Side-chain changes in a minibinder against a putative pterin-4-alpha-carbinolamine dehydratase

The starting design was a 64-residue minibinder that laid two helices and a C-terminal loop against a putative pterin-4-alpha-carbinolamine dehydratase from Nostocales. All structures and outcomes described here were computed predictions, untested by experiment.

Target sequence: MTAHKLNEMEIAQALKSLPGWQVQGGKLSKEYQFRDFATALGWMVKVGVYADTLGHHPEWFNVYNKVVVNLATHDLGNVISNLDVELARKMEESF

Starting binder: GRVMTKEEKLEEIRRKVEQYLEEKGISTGEKNPVAKRIINRVFDKLRKTKDDNFEYKEYYRWKW

Backbone model:
């Protein structure tokens, strides 16, 4: 799958199916909260397996039971791309 | 109570992570080398952390 920059209309349409996601600082962003640290890590590993397959990886960090996600595509100039949306969808499916 | 070593805490967390993944249908054995590699990388990073950031109020910051 090849990365393509999304315009504002495309992003707004994608957000309709991405509960709790928003554009923040030019990135597709959400904070996930889990039961405990091991569950957050397990979820990140599950998403990470998909990210490797997709060839596109998230910018995120974990603090105990929280994972803060900020998705953008560096090779396109740090814009939101179709791959960022695909990754966000997988994150939702895996939650 | 006995205080667990860092290695014992990491082993317990790893077991819980692997249990979670298996419950979600992700094999953590030889059949899924990608998952195994990612798990090893995560736990290598946790082991190298200078402070013990995996207690209930401890925090980790990393980028995958």

On the binder's first helix, Ile13, Lys16 and Val17 covered the target patch formed by Phe37, Ala38 and Leu41, while Tyr20, Leu21 and Lys24 followed the target's helical surface from Thr39 to Lys46. The second helix lay against target Val45, Gly48 and Val49, with a salt bridge from binder Arg37 to target Asp52. The binder's aromatic tail reached a target strand, from Trp60 to Val63. This was the first working design, and each variant was built on and compared with the working design of the moment.

The first variant combined Leu21Tyr and Val34Leu. Leu21 had rested on target Val45 and Lys46, and Val34, in the second helix, on target Val49 and Asp52. Predicted binding was reduced, and neither change was kept. The binder could not be placed reliably, so no contacts explained the result, though either larger side chain might have crowded the interface.

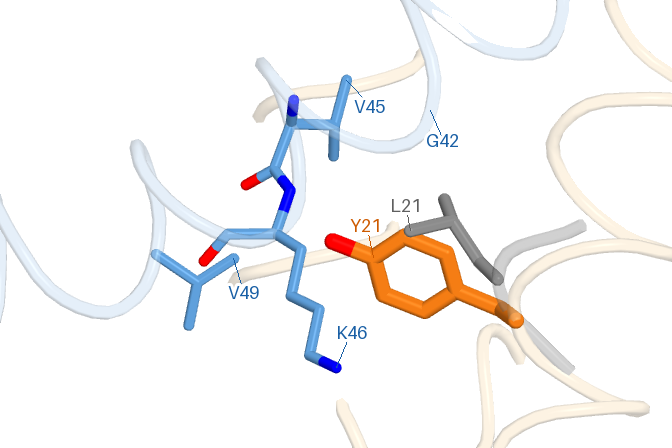
Leu21Tyr is shown with the old side chain in gray, the new one in orange, and target Gly42, Val45, Lys46 and Val49 in blue. Each close-up shows one of several predicted models, with close polar atoms joined by dashes; some don't hold up in repeat predictions, and the text doesn't count them.

Glu58Lys reversed a charge in the binder's tail, where the glutamate had no consistent contact with the target. The change was predicted to be harmless but brought no clear gain, so Glu58 stayed. The lysine found no lasting partner either, which probably explained why the charge mattered so little.

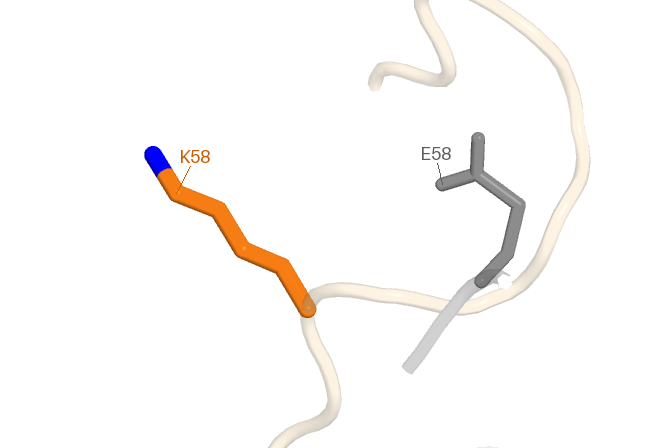
Glu58Lys is shown with the old binder laid onto the new pose and no target residue near enough to draw.

Ile13Leu and Lys24Glu were made together in the first helix. Ile13 had touched target Phe37 and Ala38, and Lys24 had lain against target Lys46. This variant was far superior by the score and became the working design. Leu13 kept the old contacts and also reached target Leu41, while Glu24 formed a salt bridge with Lys46. Both fuller hydrophobic packing and the replacement of like charges with opposite ones could have contributed.

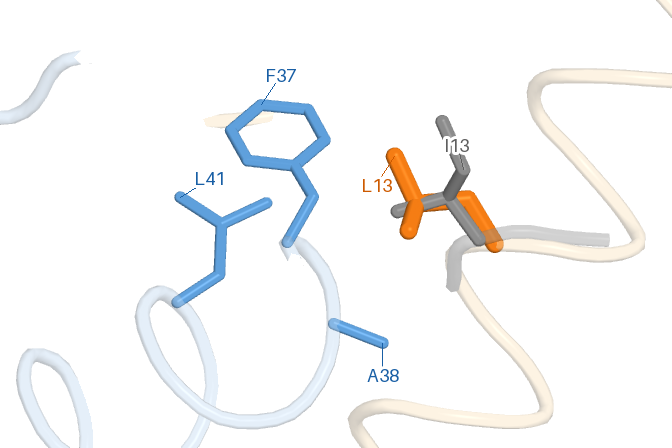
Ile13Leu is shown beside target Phe37, Ala38 and Leu41.

The next variant paired Leu21Asp with Tyr60His. Binder Leu21 now sat on target Gly42, Val45 and Lys46, while Tyr60 in the tail only grazed target Trp60, Phe61 and Asn62. The pair was predicted to be very harmful and was dropped. His60 retained the same faint contacts, but Asp21 had no stable hold on the target. A short, charged side chain on a largely nonpolar patch seemed the likelier cause, although the changes were not separated.

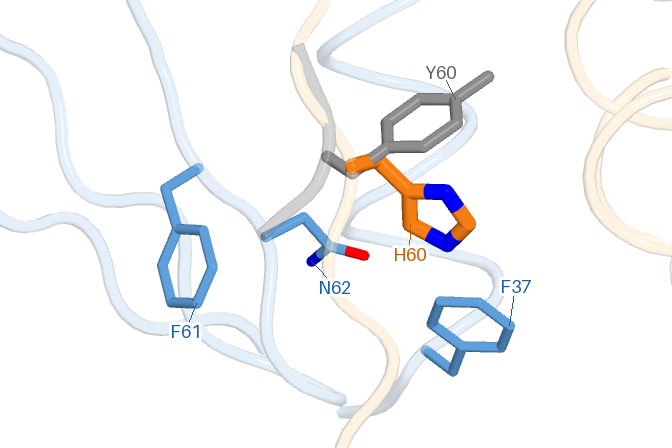
Tyr60His is shown with target Phe37, Phe61 and Asn62.

Tyr56Leu and Trp64Asn each removed an aromatic side chain from the tail. Tyr56 had brushed target Val63, and Trp64 had leaned on target Gly48 and His57. The result was inferior by the score and was set aside. The binder shifted, with Leu56 making a backbone-to-backbone hydrogen bond to target Asn62 and Asn64 only skimming target His56 and Asp75. The new bond may have been too little to repay the loss of the terminal ring's packing.

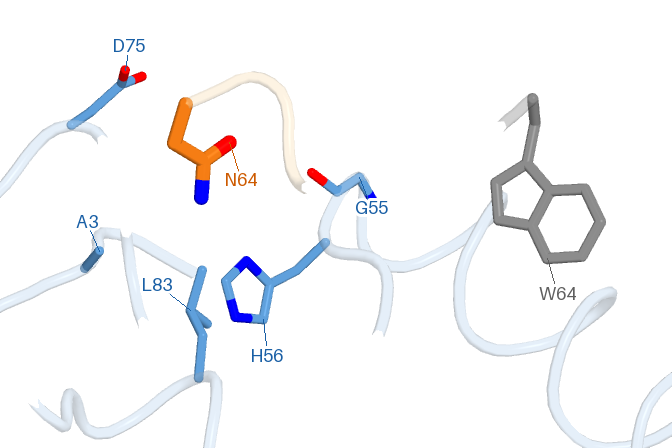
Trp64Asn is shown near target Gly55, His56 and Asp75, with the old binder laid onto the new pose.

Leu21Tyr was then made alone, replacing the leucine seated on target Gly42, Val45 and Lys46. Predicted binding was greatly reduced, and the leucine stayed. No dependable pose emerged, but this time the loss could be assigned to the tyrosine. Its ring was plausibly too bulky for the space between the binder and target helices.

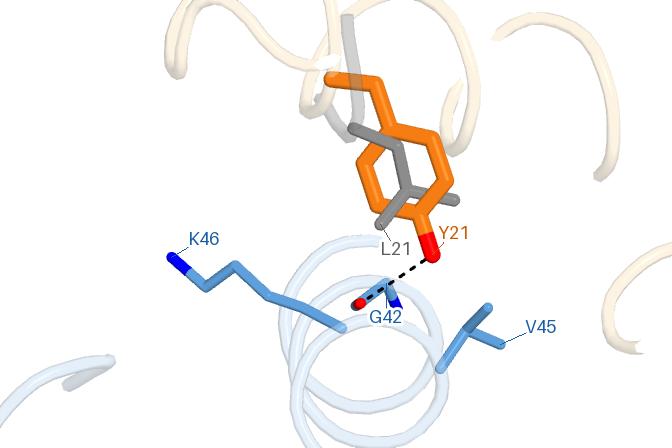
Leu21Tyr is shown against target Gly42, Val45 and Lys46.

Leu21Glu put a flexible, acidic side chain over the same target residues. By the score it was far inferior, and it was not carried forward. Glu21 still touched target Gly42 and Val45, but it lost Lys46 and formed no salt bridge there. Partly burying a carboxylate where leucine had been was probably costly.

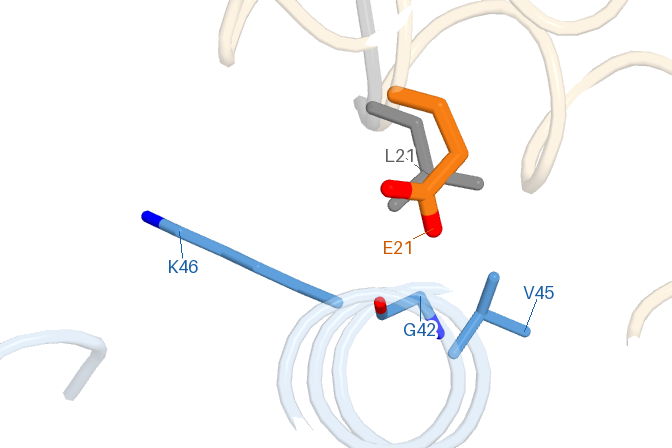
Leu21Glu is shown with target Gly42, Val45 and Lys46.

Ala35Thr in the second helix came with Trp62Lys in the tail. Ala35 had made glancing contact with target Val45 and Val49, and binder Trp62 had nestled against target Met44 and Trp60. Together the changes were predicted to be very harmful, and both were discarded. Thr35 remained marginal, and Lys62 made no persistent contact. Binder Val34 also lost target Val49 and Asp52, and binder Arg37 lost its salt bridge. Removing the large indole may have loosened the wider interface, though the threonine could also have disturbed its helix.

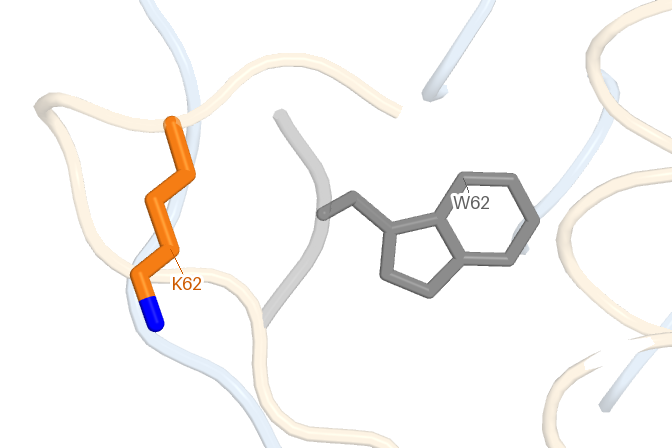
Trp62Lys is shown with the old binder laid onto the new pose and no target residue within drawing range.

Another variant joined Val34Arg to Trp64Phe. Val34 had contacted target Val49 and Asp52, and Trp64 target Gly48 and His57. Predicted binding was improved, and both changes entered the working design. Arg34 preserved the valine's contacts and added a salt bridge to Asp52. Phe64 settled against target Met44, Gly48 and Trp60, with a backbone hydrogen bond to His57. The gain could have come from the charge pair, a better fit of the smaller ring, or both.

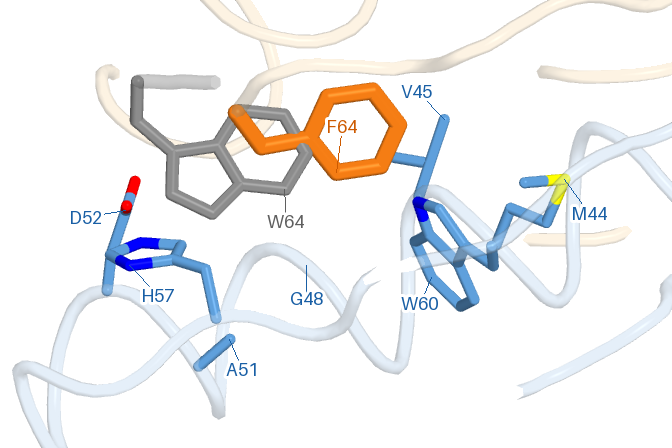
Trp64Phe is shown among target residues including Met44, Gly48, His57 and Trp60.

Leu13Ile restored the starting residue where leucine had spanned target Phe37, Ala38 and Leu41. The reversal was predicted to be harmful, so Leu13 was retained. Ile13 reached only Phe37, and binder Val42 lost its contact with target Leu41. Since the isomers are equal in size, this pointed to shape, with leucine's branch farther from the backbone apparently fitting the patch better.

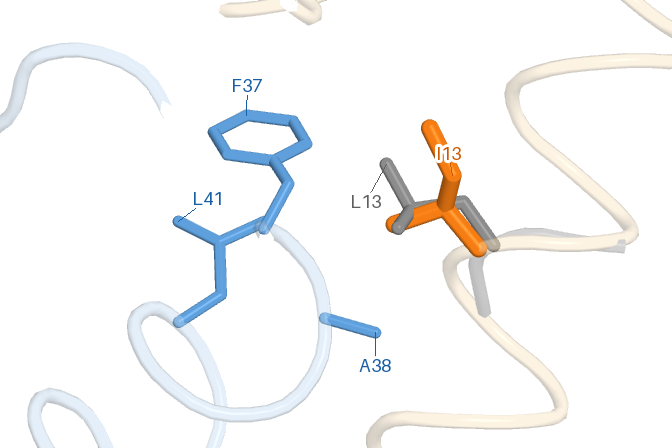
Leu13Ile is shown beside target Phe37, Ala38 and Leu41.

Tyr20Thr was tried with Glu58Leu. Tyr20 had stretched from the first helix across target Thr39, Gly42 and Trp43, while Glu58 by now lightly touched target Asn62 and Val63. The variant was far inferior by the score and went no further. Leu58 picked up target Phe37, but Thr20 held no regular contact, and binder Phe64 lost target Trp60. Threonine was probably too short to cover the surface under the tyrosine ring, though its effect was not isolated.

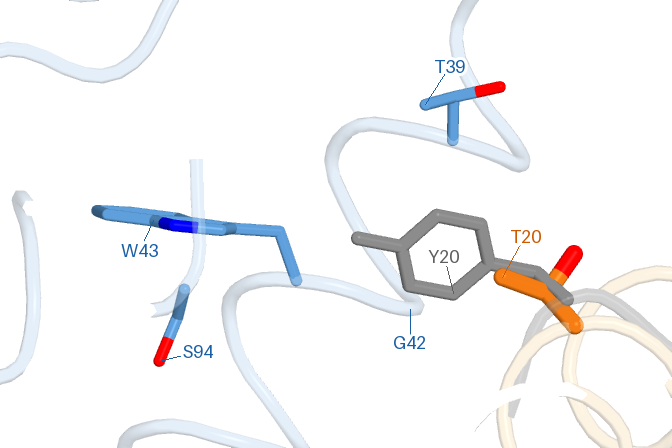
Tyr20Thr is shown with target Thr39, Gly42, Trp43 and Ser94.

Ile38Arg and Leu46His made the second helix more polar. Ile38 had covered target Val45, Gly48 and Val49, and Leu46 had been at the fringe of target Phe37 and Leu41. Predicted binding was sharply reduced, leaving the working design as it was. Arg38 lost Val45 but hydrogen-bonded to the backbone of Gly48 and paired with target Asp52, while His46 found no steady partner. Binder Arg34 lost its own bridge to Asp52, and binder Trp62 and Phe64 lost target Met44 and Gly48, respectively. The new polar bonds seemed a poor trade for the contacts given up.

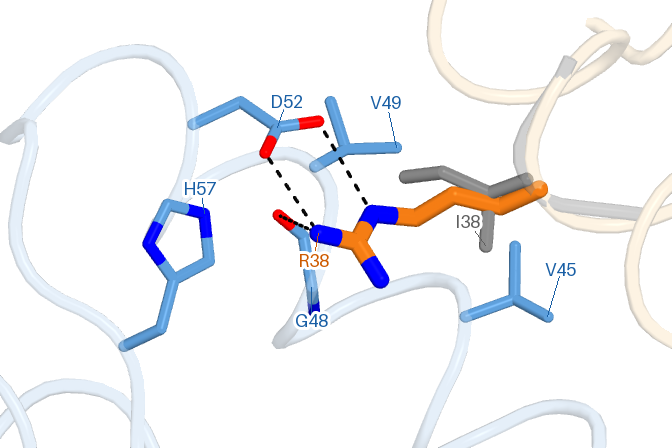
Ile38Arg is shown with target Val45, Gly48, Val49, Asp52 and His57.

Arg34Pro and Leu46Pro altered the same helix. Arg34 had lain on target Val49 and bridged to Asp52, while Leu46 had only brushed target Phe37 and Leu41. This combination was predicted to be very harmful and was not kept. Pro34 scarcely reached Val49, Pro46 had no lasting contact, and binder Ile39 and Val42 came away from target Val45 and Leu41. Proline cannot donate a helical backbone hydrogen bond, so distortion of the helix was a reasonable explanation.

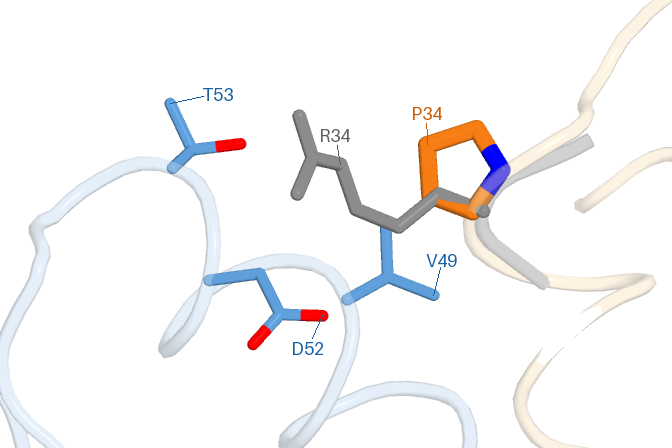
Arg34Pro is shown near target Val49, Asp52 and Thr53.

Leu21Phe offered a nonpolar ring in place of the leucine on target Gly42, Val45 and Lys46. It was far inferior by the score, and Leu21 again remained. As with tyrosine, the binder's placement was too uncertain to read contacts from. The result suggested that hydrophobicity alone was insufficient and that the site had little room for a rigid ring.

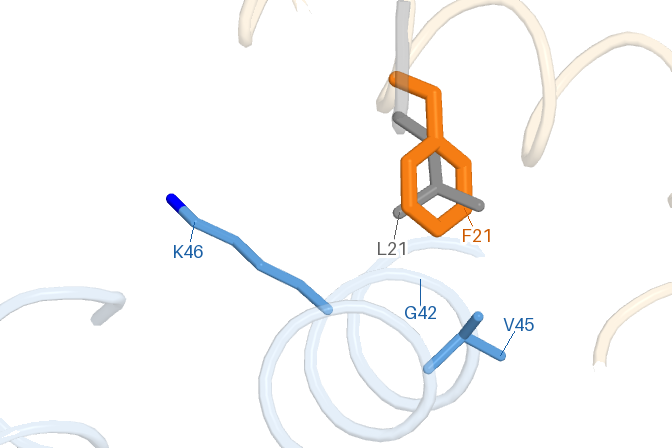
Leu21Phe is shown against target Gly42, Val45 and Lys46.

Ile39Leu changed a second-helix residue that rested on target Val45. It was predicted to be helpful and joined the working design. Leu39 still touched only Val45, and the new contacts appeared in the tail: binder Tyr56 met target Tyr64, binder Arg61 formed a salt bridge with target Glu59, and binder Phe64 reached Val45. The local contact did not explain the gain, but leucine may have let the helix and tail seat better together.

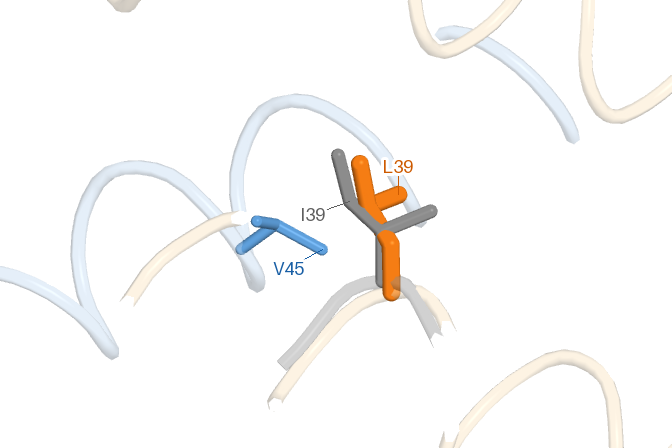
Ile39Leu is shown beside target Val45.

Arg34Thr shortened a side chain that now touched target Val49, Asp52 and Thr53 and formed a salt bridge with Asp52. Predicted binding was essentially unchanged, and the working design kept Arg34. Thr34 held on to Val49 and Asp52 without the bridge or the Thr53 contact, and binder Phe64 lost target Val45. The bridge thus appeared dispensable in this setting, perhaps because binder Arg37 also paired with Asp52.

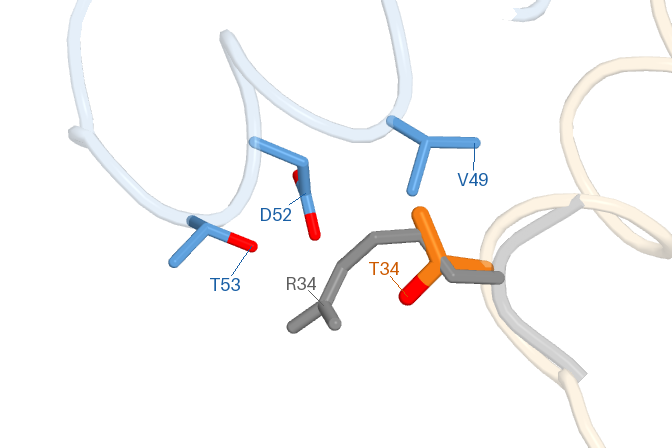
Arg34Thr is shown with target Val49, Asp52 and Thr53.

The best design overall carried Ile13Leu, Lys24Glu, Val34Arg, Ile39Leu and Trp64Phe. It was far superior to the start by the score, and its interface was predicted with confidence.

Final binder: GRVMTKEEKLEELRRKVEQYLEEEGISTGEKNPRAKRILNRVFDKLRKTKDDNFEYKEYYRWKF

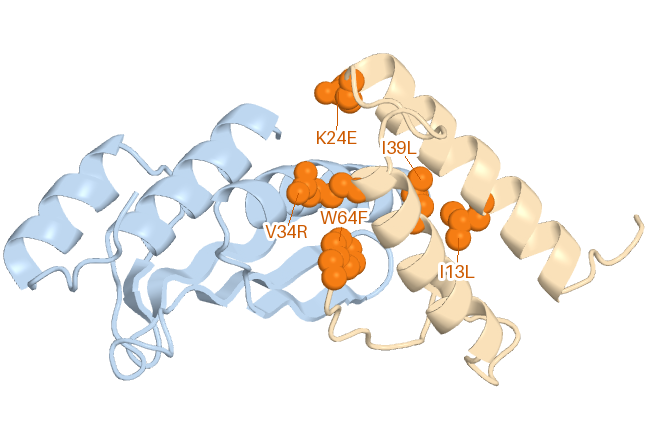
The final complex is shown with the target in pale blue, the binder in pale orange, and the side chains that differ from the start as orange spheres.

Taken together, the predictions favored closely fitted nonpolar side chains along the target's helical face from Phe37 to Val49. The clearest evidence, from single changes, was for leucine at binder positions 13, 21 and 39. Isoleucine was inferior at 13 and 39, and tyrosine, phenylalanine and glutamate were far inferior at 21. Paired changes gave less direct support for keeping binder Tyr20 over target Gly42 and Trp43, binder Ile38 over target Val45 and Val49, and the aromatic tail residues Trp62 and Phe64 near target Met44 and Trp60.

Around that core, the favored design matched charges, with binder Glu24 facing target Lys46 and binder Arg34 and Arg37 facing target Asp52. Position 34 nevertheless accepted threonine, and position 58 accepted either charge. The predictions argued against rings or acids at position 21, against small or charged replacements for the residues packed at the center of the interface, and against proline in the second helix.